The target is an ASCH domain-containing protein from Enterobacterales: MKEILISIKPKYISQILKGNKTIELRKKVGRFFMPNAEIYLYSSSPVKALVAKARIKDVEKVTLKDLNERKADILKAACISEDDFDVYYNGCDSSYLIYLEGVVLFERPLSLAELRHYGFTPPQSFCYLDNELHSFLVAEGLI

The starting binder is a nanobody of 113 residues: QVQLQESGGGLVQPGGSLRLSCAASGTISDPLLQGWYRQAPGKERELVASIFANGATIYAESVEGRFTISRDNVKNTLYLQMNSLKPEDTAMYYCRDFDSDSWGQGTQVTVSS

Predicted structure:
């Protein structure tokens, strides 16, 4: 099982940490997006830091029809405005709902400058954690 | 909604210090992520420091070791202690609450001999 690192905007990171945002929305996921997978949260620009870890509770693939029927509940659980939702899914046939649990804010966020020493490049959406970065996180006592 | 008001800017000589304050009012909750930005004339607004609910901080490389962000949760006030100020620190400084996506009006810091 591979560990996942995803990029999330700072305002949504805040909502995840508050417990308000329990669902992350993605048009695409990787083959290792599955229940019990470890997922690391990279707060994108302007924060540019690895800030937290969580666990995937479940991954649900839904059609556009299902999205529209459940829209109000999904908007609430994902903490996304209807306008941003509509822009994001324009022209899409389906979506993935990534249910998050066990969210833990790191005692020390790792800046992009630090992460680059371990060959890290911020993904546009997600990447899998490589062995060097994993070893660094263990050495720092973060995982 | 949260209203933010910065204060503490001013004119200071190179090497000097200033402490900025950002008072929050309105719908007040335990903030999870707040930060200080600055914008010099003709430049993009940049994040210089951020602070999380557990006290963890992140600094821009240009200010690390010189600036310290802190928060008083009783007063709902965010601070930026700026030491060893340089002319390139001259900018309008803004506080931001990421939870509410709120900005203050700004306070001017001018570092000039």
């Amino acid at each position: 099982m591979k560990e996942i690192l995803i990029s999330i905007k700072p305002k949504y990171i805040s909502q995840i940490l508050k417990g308000n945002k329990t669902i992350e929305l993605r048009k695409k996921v990787g083959r290792f997006f599955m229940p019990n997978a470890e997922i690391y949260l990279y707060s994108s620009s302007p924060v540019k830091a690895l800030v937290a870890k969580a666990r995937i509770k479940d991954v649900e693939k839904v059609t556009l029809k299902d999205l529209n029927e459940r829209k109000a509940d999904i908007l609430k659980a994902a903490c996304i405005s209807e306008d941003d939702f509509d822009v994001y899914y324009n022209g899409c046939d389906s979506s993935y709902l990534i249910y998050l649990e066990g969210v833990v804010l790191f005692e020390r966020p790792l800046s992009l400058a630090e992460l680059r020493h371990y060959g890290f490049t911020p993904p546009q959406s997600f990447c899998y954690l490589d062995n060097e970065l994993h070893s660094f996180l263990v050495a720092e006592g973060l995982i | 909604q949260v209203q933010l008001q910065e204060s503490g800017g001013g004119l200071v000589q190179p090497g000097g210090s200033l402490r900025l304050s950002c008072a929050a009012s309105g719908t007040i909750s335990d903030p999870l992520l707040q930060g200080w930005y600055r914008q010099a004339p003709g430049k993009e607004r940049e994040l210089v420091a951020s602070i999380f609910a557990n006290g963890a901080t992140i600094y821009a490389e240009s200010v690390e070791g010189r600036f310290t962000i802190s928060r008083d949760n009783v007063k709902n006030t965010l601070y930026l202690q700026m030491n060893s100020l340089k002319p390139e620190d001259t900018a309008m400084y803004y506080c931001r609450d990421f939870d509410s996506d709120s900005w203050g009006q700004g306070t001017q810091v001018t570092v000039s001999s």

On one side of the target site, a helical stretch presents Pro10, Lys11, Ser14, Gln15, Leu17 and Lys18, mixing positive charges with polar and nonpolar groups. Beside it lies a largely hydrophobic surface of Pro46, Val47, Ala49, Val51, Leu105 and Pro109, bordered by Phe106, Glu107 and Ser111.

All structures and effects described here are computed predictions, not measurements. Each mutant is made from the best design so far, the incumbent, and compared with it. The first incumbent is the starting nanobody, which has no reliable modelled position on the target.

## Mutant 1

Bottom line on Leu32Pro + Asp101Glu: greatly improved predicted binding. The nanobody now takes a definite position, with Pro32, in its first binding loop (CDR1), resting against target Ser14, Leu17 and Lys18. Glu101, in CDR3, makes no lasting contact. Proline may stiffen the loop while offering the helix a compact nonpolar ring, though the replacements are not tested separately. Both carry forward.

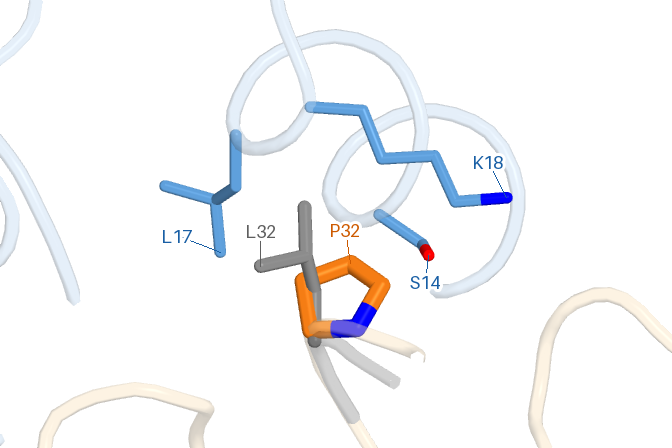
Leu32Pro, with the old side chain gray, the new one orange, and target Ser14, Leu17 and Lys18 blue. These views use one predicted model apiece and draw its polar contacts as dashes; a bond that most other predictions lack is treated as absent in the text.

## Mutant 2

My read on Thr57Ser + Ile58Phe + Phe98Ile + Asp99Ser: a large loss in predicted affinity. In the incumbent, Ile58 of CDR2 lies against target Ala49 and Pro109, while its neighbour Thr57 has no regular partner. In CDR3, Phe98 covers target Pro10 and Val47, and Asp99 hydrogen-bonds to Ser14 and Gln15 and forms a salt bridge with Lys18. The mutant cannot be placed reliably, and the blame cannot be divided.

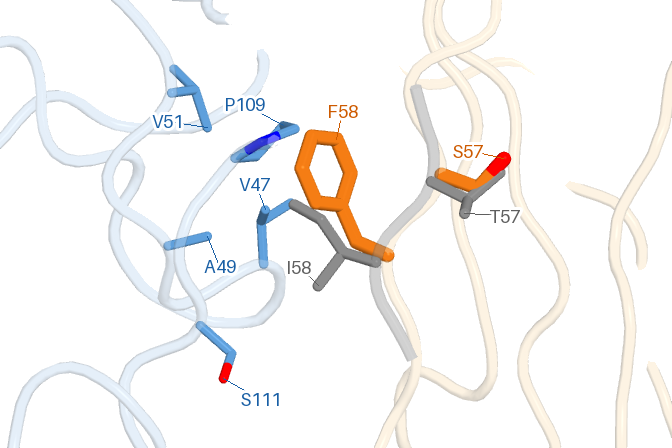
Ile58Phe and Thr57Ser overlaid on the incumbent's pose, near target Ala49 and Pro109.

## Mutant 3

Ile58Val + Asp99Ala: a much worse binder in the prediction. Valine shortens the side chain facing target Ala49 and Pro109, while alanine removes the carboxylate that engages Ser14, Gln15 and Lys18. No clear binding position survives. The second change is chemically more drastic, but this pair alone cannot identify the cause.

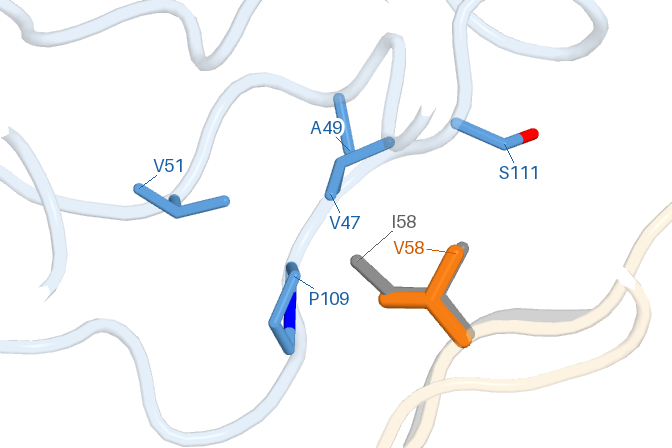
Ile58Val overlaid on the incumbent's pose, near target Ala49, Val51 and Pro109.

## Mutant 4

Once Ile58Val is made alone, the binder is expected to grip the target about as tightly as the incumbent does. Valine still reaches target Ala49 and Pro109, so isoleucine's extra carbon seems dispensable. This points to Asp99Ala as the likely trouble in the previous pair. The incumbent keeps Ile58.

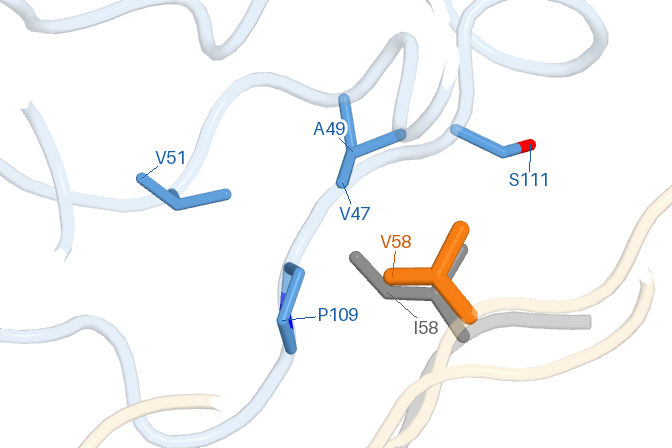
Ile58Val beside target Ala49, Pro109 and Ser111.

## Mutant 5

In terms of modelled binding, Ala56Thr + Thr57Ile makes the binder far inferior to the incumbent. Ala56, in CDR2, sets its methyl group against target Pro109, whereas binder Thr57 has no consistent contact. A branched threonine may crowd the proline, but with paired replacements and no trustworthy complex, that remains an inference.

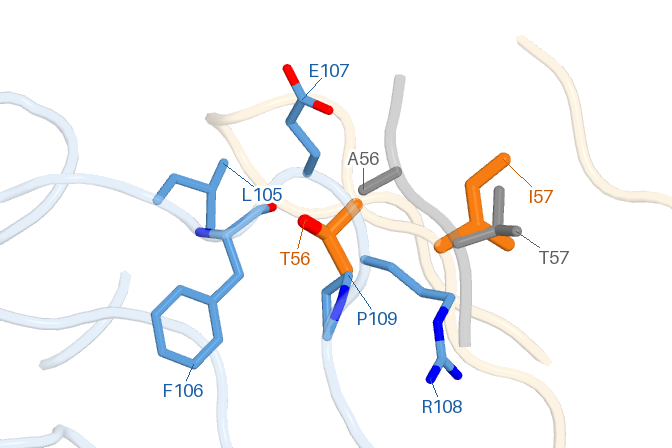
Ala56Thr + Thr57Ile overlaid on the incumbent's pose, near target Leu105 through Pro109.

## Mutant 6

For Asp99Tyr, the computed consequence is that binding worsens sharply. Tyrosine puts a bulky neutral ring where a small acid pairs with target Lys18 and hydrogen-bonds to Ser14 and Gln15, and the nanobody loses its defined position. Lost polar contacts, crowding against the helix, or both could be responsible.

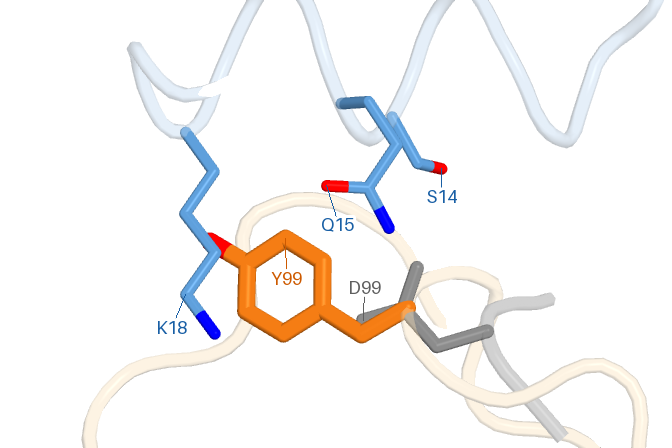
Asp99Tyr beside target Ser14, Gln15 and Lys18.

## Mutant 7

Bottom line on Phe52Asn + Ile58Ala: much poorer predicted binding. The ring of Phe52, in CDR2, spans target Leu17, Val51, Leu105 and Pro109, and binder Ile58 extends the coverage to Ala49. A small amide and a methyl group probably cannot cover this greasy patch, and no convincing complex emerges.

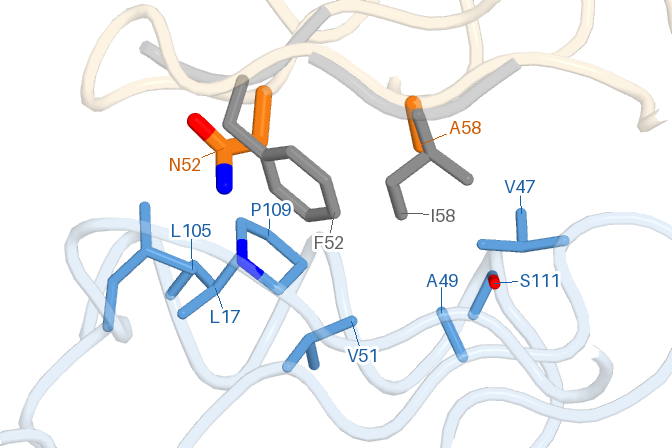
Phe52Asn + Ile58Ala overlaid on the incumbent's pose, near target Leu17, Val51, Leu105 and Pro109.

## Mutant 8

My read on Pro32Ser + Ser50Leu + Phe52Tyr + Asn54Phe: a steep drop in expected affinity. The binder gives up Pro32 on the helix, and also Asn54, which leans on target Leu105 and hydrogen-bonds to the Phe106 backbone. Elsewhere in CDR2, it enlarges Ser50, which only grazes target Val47, and adds a hydroxyl to the ring in the hydrophobic patch. Any of these could explain why its placement becomes uncertain.

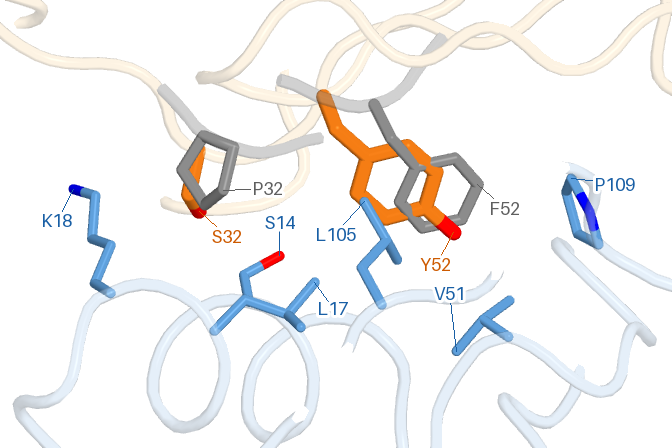
Phe52Tyr and Pro32Ser beside target Ser14, Leu17, Lys18 and Leu105.

## Mutant 9

Leu33Asn + Asn54Val + Thr57Val + Ile58Thr: a far weaker binder, as modelled. Valine lacks the amide that binder Asn54 offers the target Phe106 backbone, and threonine at 58 brings a hydroxyl toward nonpolar Ala49 and Pro109. In CDR1, the original Leu33 only brushes target Pro10, Ser14 and Val47. Mismatched polarity is plausible, but there is no dependable structure to check.

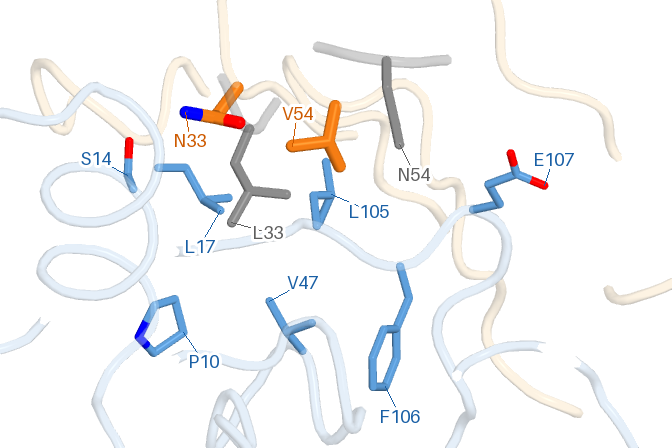
Asn54Val and Leu33Asn overlaid on the incumbent's pose, near target Pro10, Ser14, Leu105 and Phe106.

## Mutant 10

Once Phe98Glu is made, the binder is predicted to grip more tightly than the incumbent does. Glutamate lies against target Pro10 and Val47, as phenylalanine does. Around it, binder Leu33 gains contact with target Ser14 and binder Arg96 with Pro46, while binder Pro32 releases Ser14 and Lys18 and binder Leu47 leaves Pro46.

These exchanges do not clearly explain the gain. A negative charge may suit the nearby target Lys11, although Glu98 shows no salt bridge. This mutant becomes the incumbent.

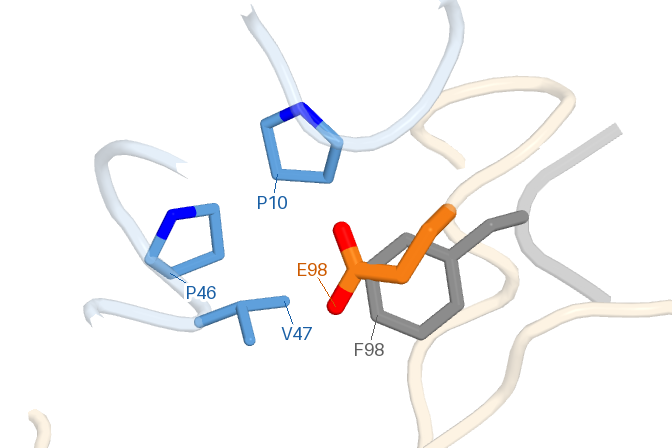
Phe98Glu beside target Pro10, Pro46 and Val47.

## Mutant 11

In terms of predicted binding, Ala56Gly makes the binder inferior to the incumbent. Alanine sits against target Pro109, whereas glycine merely skims Glu107 and Pro109. The missing methyl group, perhaps along with a more flexible loop, is the likely cost.

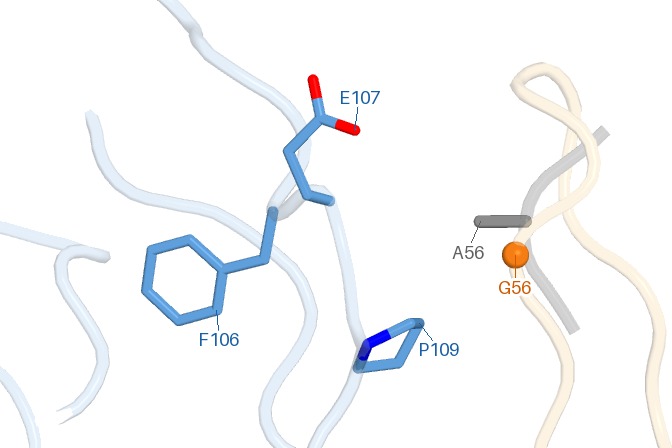
Ala56Gly beside target Phe106, Glu107 and Pro109.

## Mutant 12

With Asp30Ala + Phe52Leu + Ile58Gln + Arg96Pro, computed binding worsens greatly. The binder trades its aromatic ring on target Val51, Leu105 and Pro109 for a smaller group, and turns position 58 polar beside Pro109. Proline removes the arginine resting on target Pro46 and may distort CDR3, while the lost Asp30 has only a glancing contact with target Lys18. No settled complex results, and no single cause is isolated.

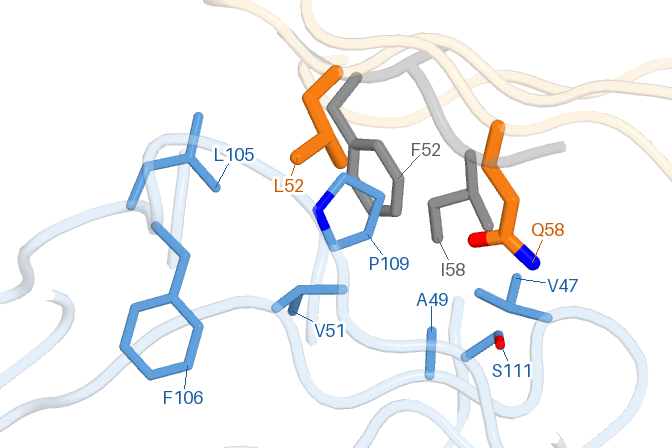
Phe52Leu and Ile58Gln beside target Val51, Leu105 and Pro109.

## Mutant 13

Bottom line on Ala56Asp + Arg96Gln: far poorer modelled binding. Aspartate brings bulk and charge against target Pro109, near the like-charged Glu107, and glutamine shortens the side chain that reaches Pro46. Either might account for the absence of a well-defined complex.

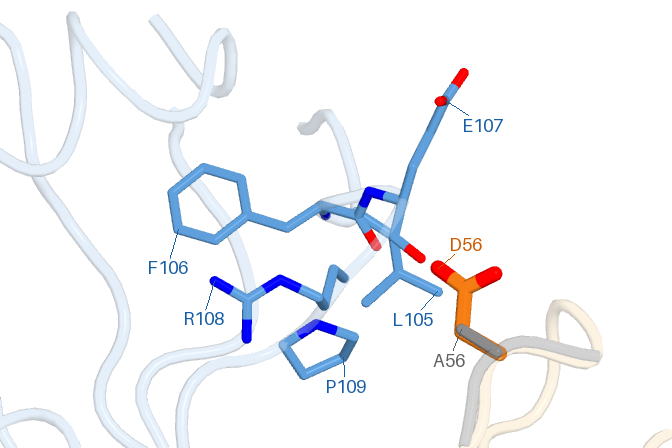
Ala56Asp overlaid on the incumbent's pose, near target Glu107, Arg108 and Pro109.

## Mutant 14

My read on Pro31Ile + Thr57Lys: probably no real difference in predicted affinity. In CDR1, the backbone hydrogen bond from Pro31 to target Lys18 gives way to a faint contact. Binder position 57 just brushes target Pro109 with either side chain. Both positions appear tolerant, but neither replacement is kept.

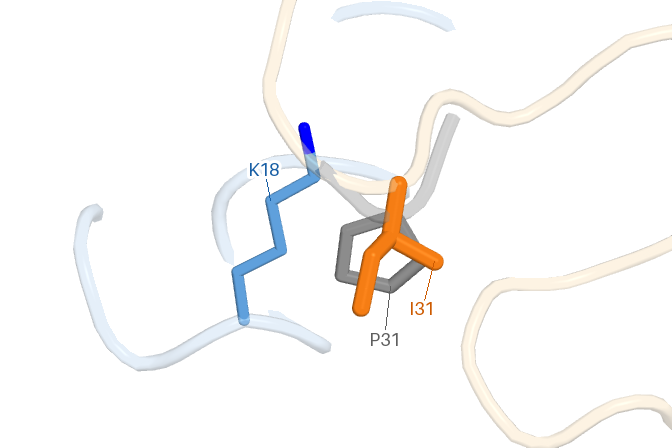
Pro31Ile beside target Lys18.

## Mutant 15

Ser29Asp + Asn54Ser + Ala56Gln + Glu101Ile: a much worse binder by prediction. In this incumbent, Glu101 lies along target Lys11 and forms a salt bridge with it, which isoleucine cannot do. The other replacements alter binder Ser29, hydrogen-bonded to target Lys18, shrink the residue on Leu105 and enlarge the one on Pro109. The mutant has no reliable placement, so their shares are unknown.

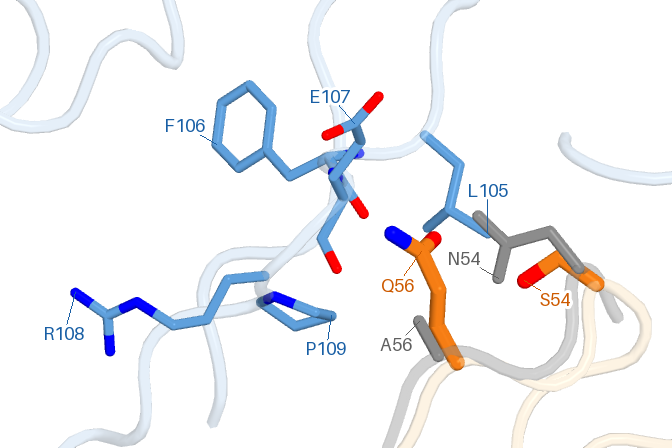
Ala56Gln and Asn54Ser overlaid on the incumbent's pose, near target Leu105 through Pro109.

## Mutant 16

Once Ser29Ala + Pro31Leu + Ala56Gly + Asp99Gly is made, the binder is expected to hold the target more tightly than the incumbent does. Target Lys18 loses its hydrogen bonds to binder positions 29 and 31 and its salt bridge to Asp99. The bond from Asp99 to target Ser14 also goes, and Gly99 instead makes a backbone hydrogen bond to Gln15. Binder Pro32 settles back onto target Ser14, Leu17 and Lys18, while binder Leu33, Arg96 and Glu98 lose contact with Ser14, Pro46 and Val47 respectively. Gly56 scarcely reaches target Pro109.

Glycine at 99 may permit a backbone fit that alanine, serine and tyrosine do not, but those are tested in an earlier incumbent, and nothing here isolates it. Ala56Gly, harmful alone, may simply be outweighed. All four replacements carry forward.

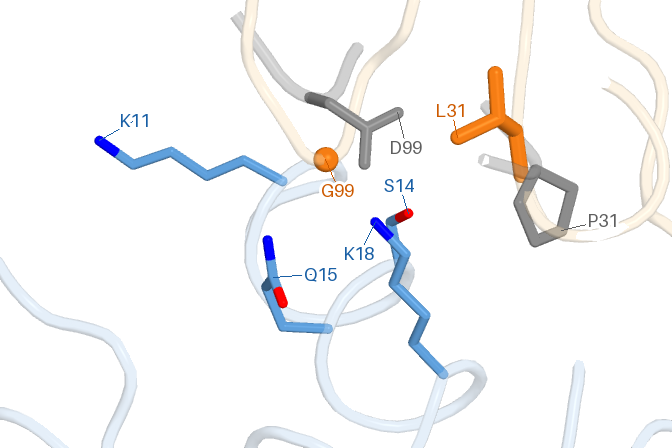
Asp99Gly and Pro31Leu beside target Lys11, Ser14, Gln15 and Lys18.

## Mutant 17

In terms of computed binding, Pro32Leu + Phe52Tyr leaves the binder far inferior to the incumbent. Leu32 keeps target Leu17 and Lys18 but loses Ser14, and Tyr52 keeps Val51, Leu105 and Pro109 but loses Leu17. Binder Leu33, Leu47 and Ile58 also come away from target Pro10, Pro46 and Ser111 respectively. Such widespread losses suggest that one or both larger side chains shift the whole nanobody.

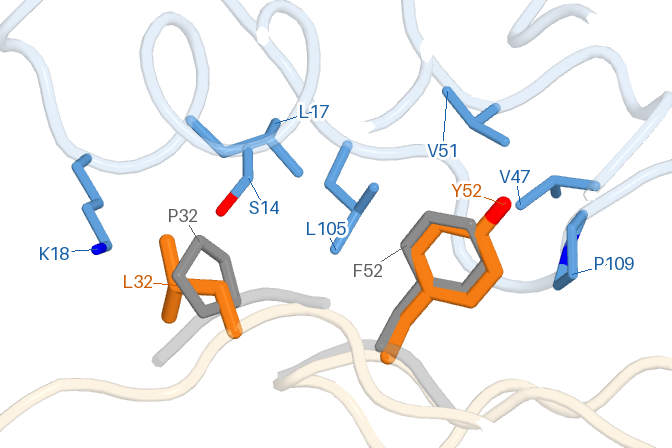
Pro32Leu + Phe52Tyr beside target Ser14, Leu17, Val51 and Leu105.

## Mutant 18

For Glu98Arg, the predicted consequence is that binding worsens drastically. A long, positive side chain replaces the acid resting on target Pro10, and the binding position becomes uncertain. Repulsion from target Lys11 would fit the order seen at this position, with negative ahead of neutral and positive behind, though size may also matter.

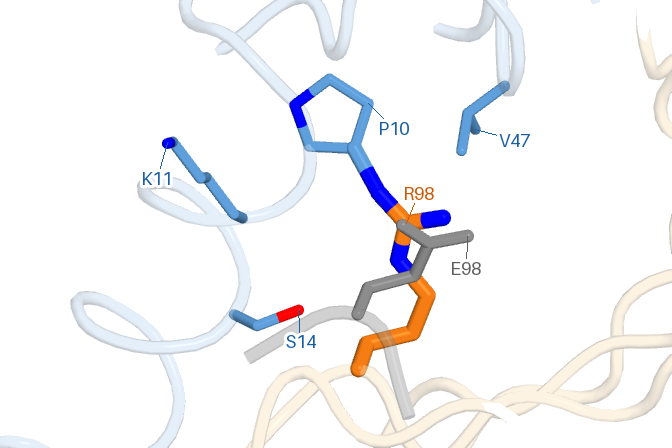
Glu98Arg beside target Pro10, Lys11, Ser14 and Val47.

## What the target wants

The best design overall is mutant 16, which carries Ser29Ala + Pro31Leu + Leu32Pro + Ala56Gly + Phe98Glu + Asp99Gly + Asp101Glu. Its interface is modelled with confidence, and it is predicted to bind far better than the start.

Its sequence is: QVQLQESGGGLVQPGGSLRLSCAASGTIADLPLQGWYRQAPGKERELVASIFANGGTIYAESVEGRFTISRDNVKNTLYLQMNSLKPEDTAMYYCRDEGSESWGQGTQVTVSS

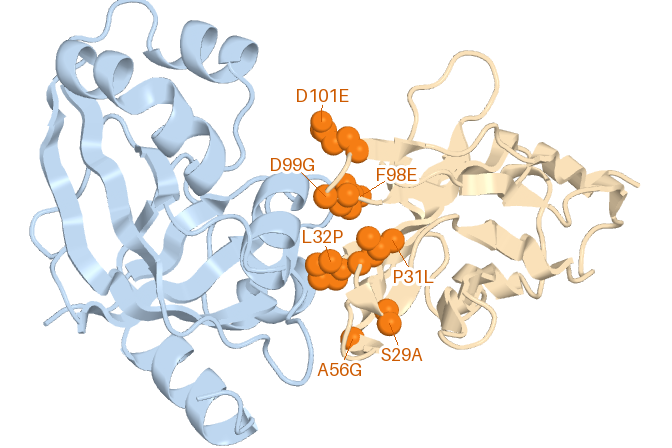
The final complex, with the target pale blue, the binder pale orange, and side chains that differ from the start as orange spheres.

On the hydrophobic surface, the predictions favor binder Phe52 across target Leu17, Val51, Leu105 and Pro109, supported by isoleucine or valine at 58 against Ala49 and Pro109. Binder Asn54 supplies a hydrogen bond to the target Phe106 backbone, and framework Tyr37 and Leu47 cover target Pro46. Position 56 is best kept small, with alanine beating glycine in a direct comparison.

Along the helix, they favor compact Pro32 against target Ser14, Leu17 and Lys18, binder Leu33 and acidic Glu98 over target Pro10, and binder Glu101 paired with target Lys11. Position 99 can engage the helix through aspartate's side chain or, in the final combination, a backbone hydrogen bond with glycine. Binder positions 29, 31 and 57 appear more forgiving.

The clearest things to avoid are arginine at 98 and tyrosine at 99, each very damaging alone in the predictions. Evidence from combined replacements also argues against replacing Pro32, Phe52 or Asn54, enlarging position 56, making position 58 polar, or trimming Asp99 to alanine.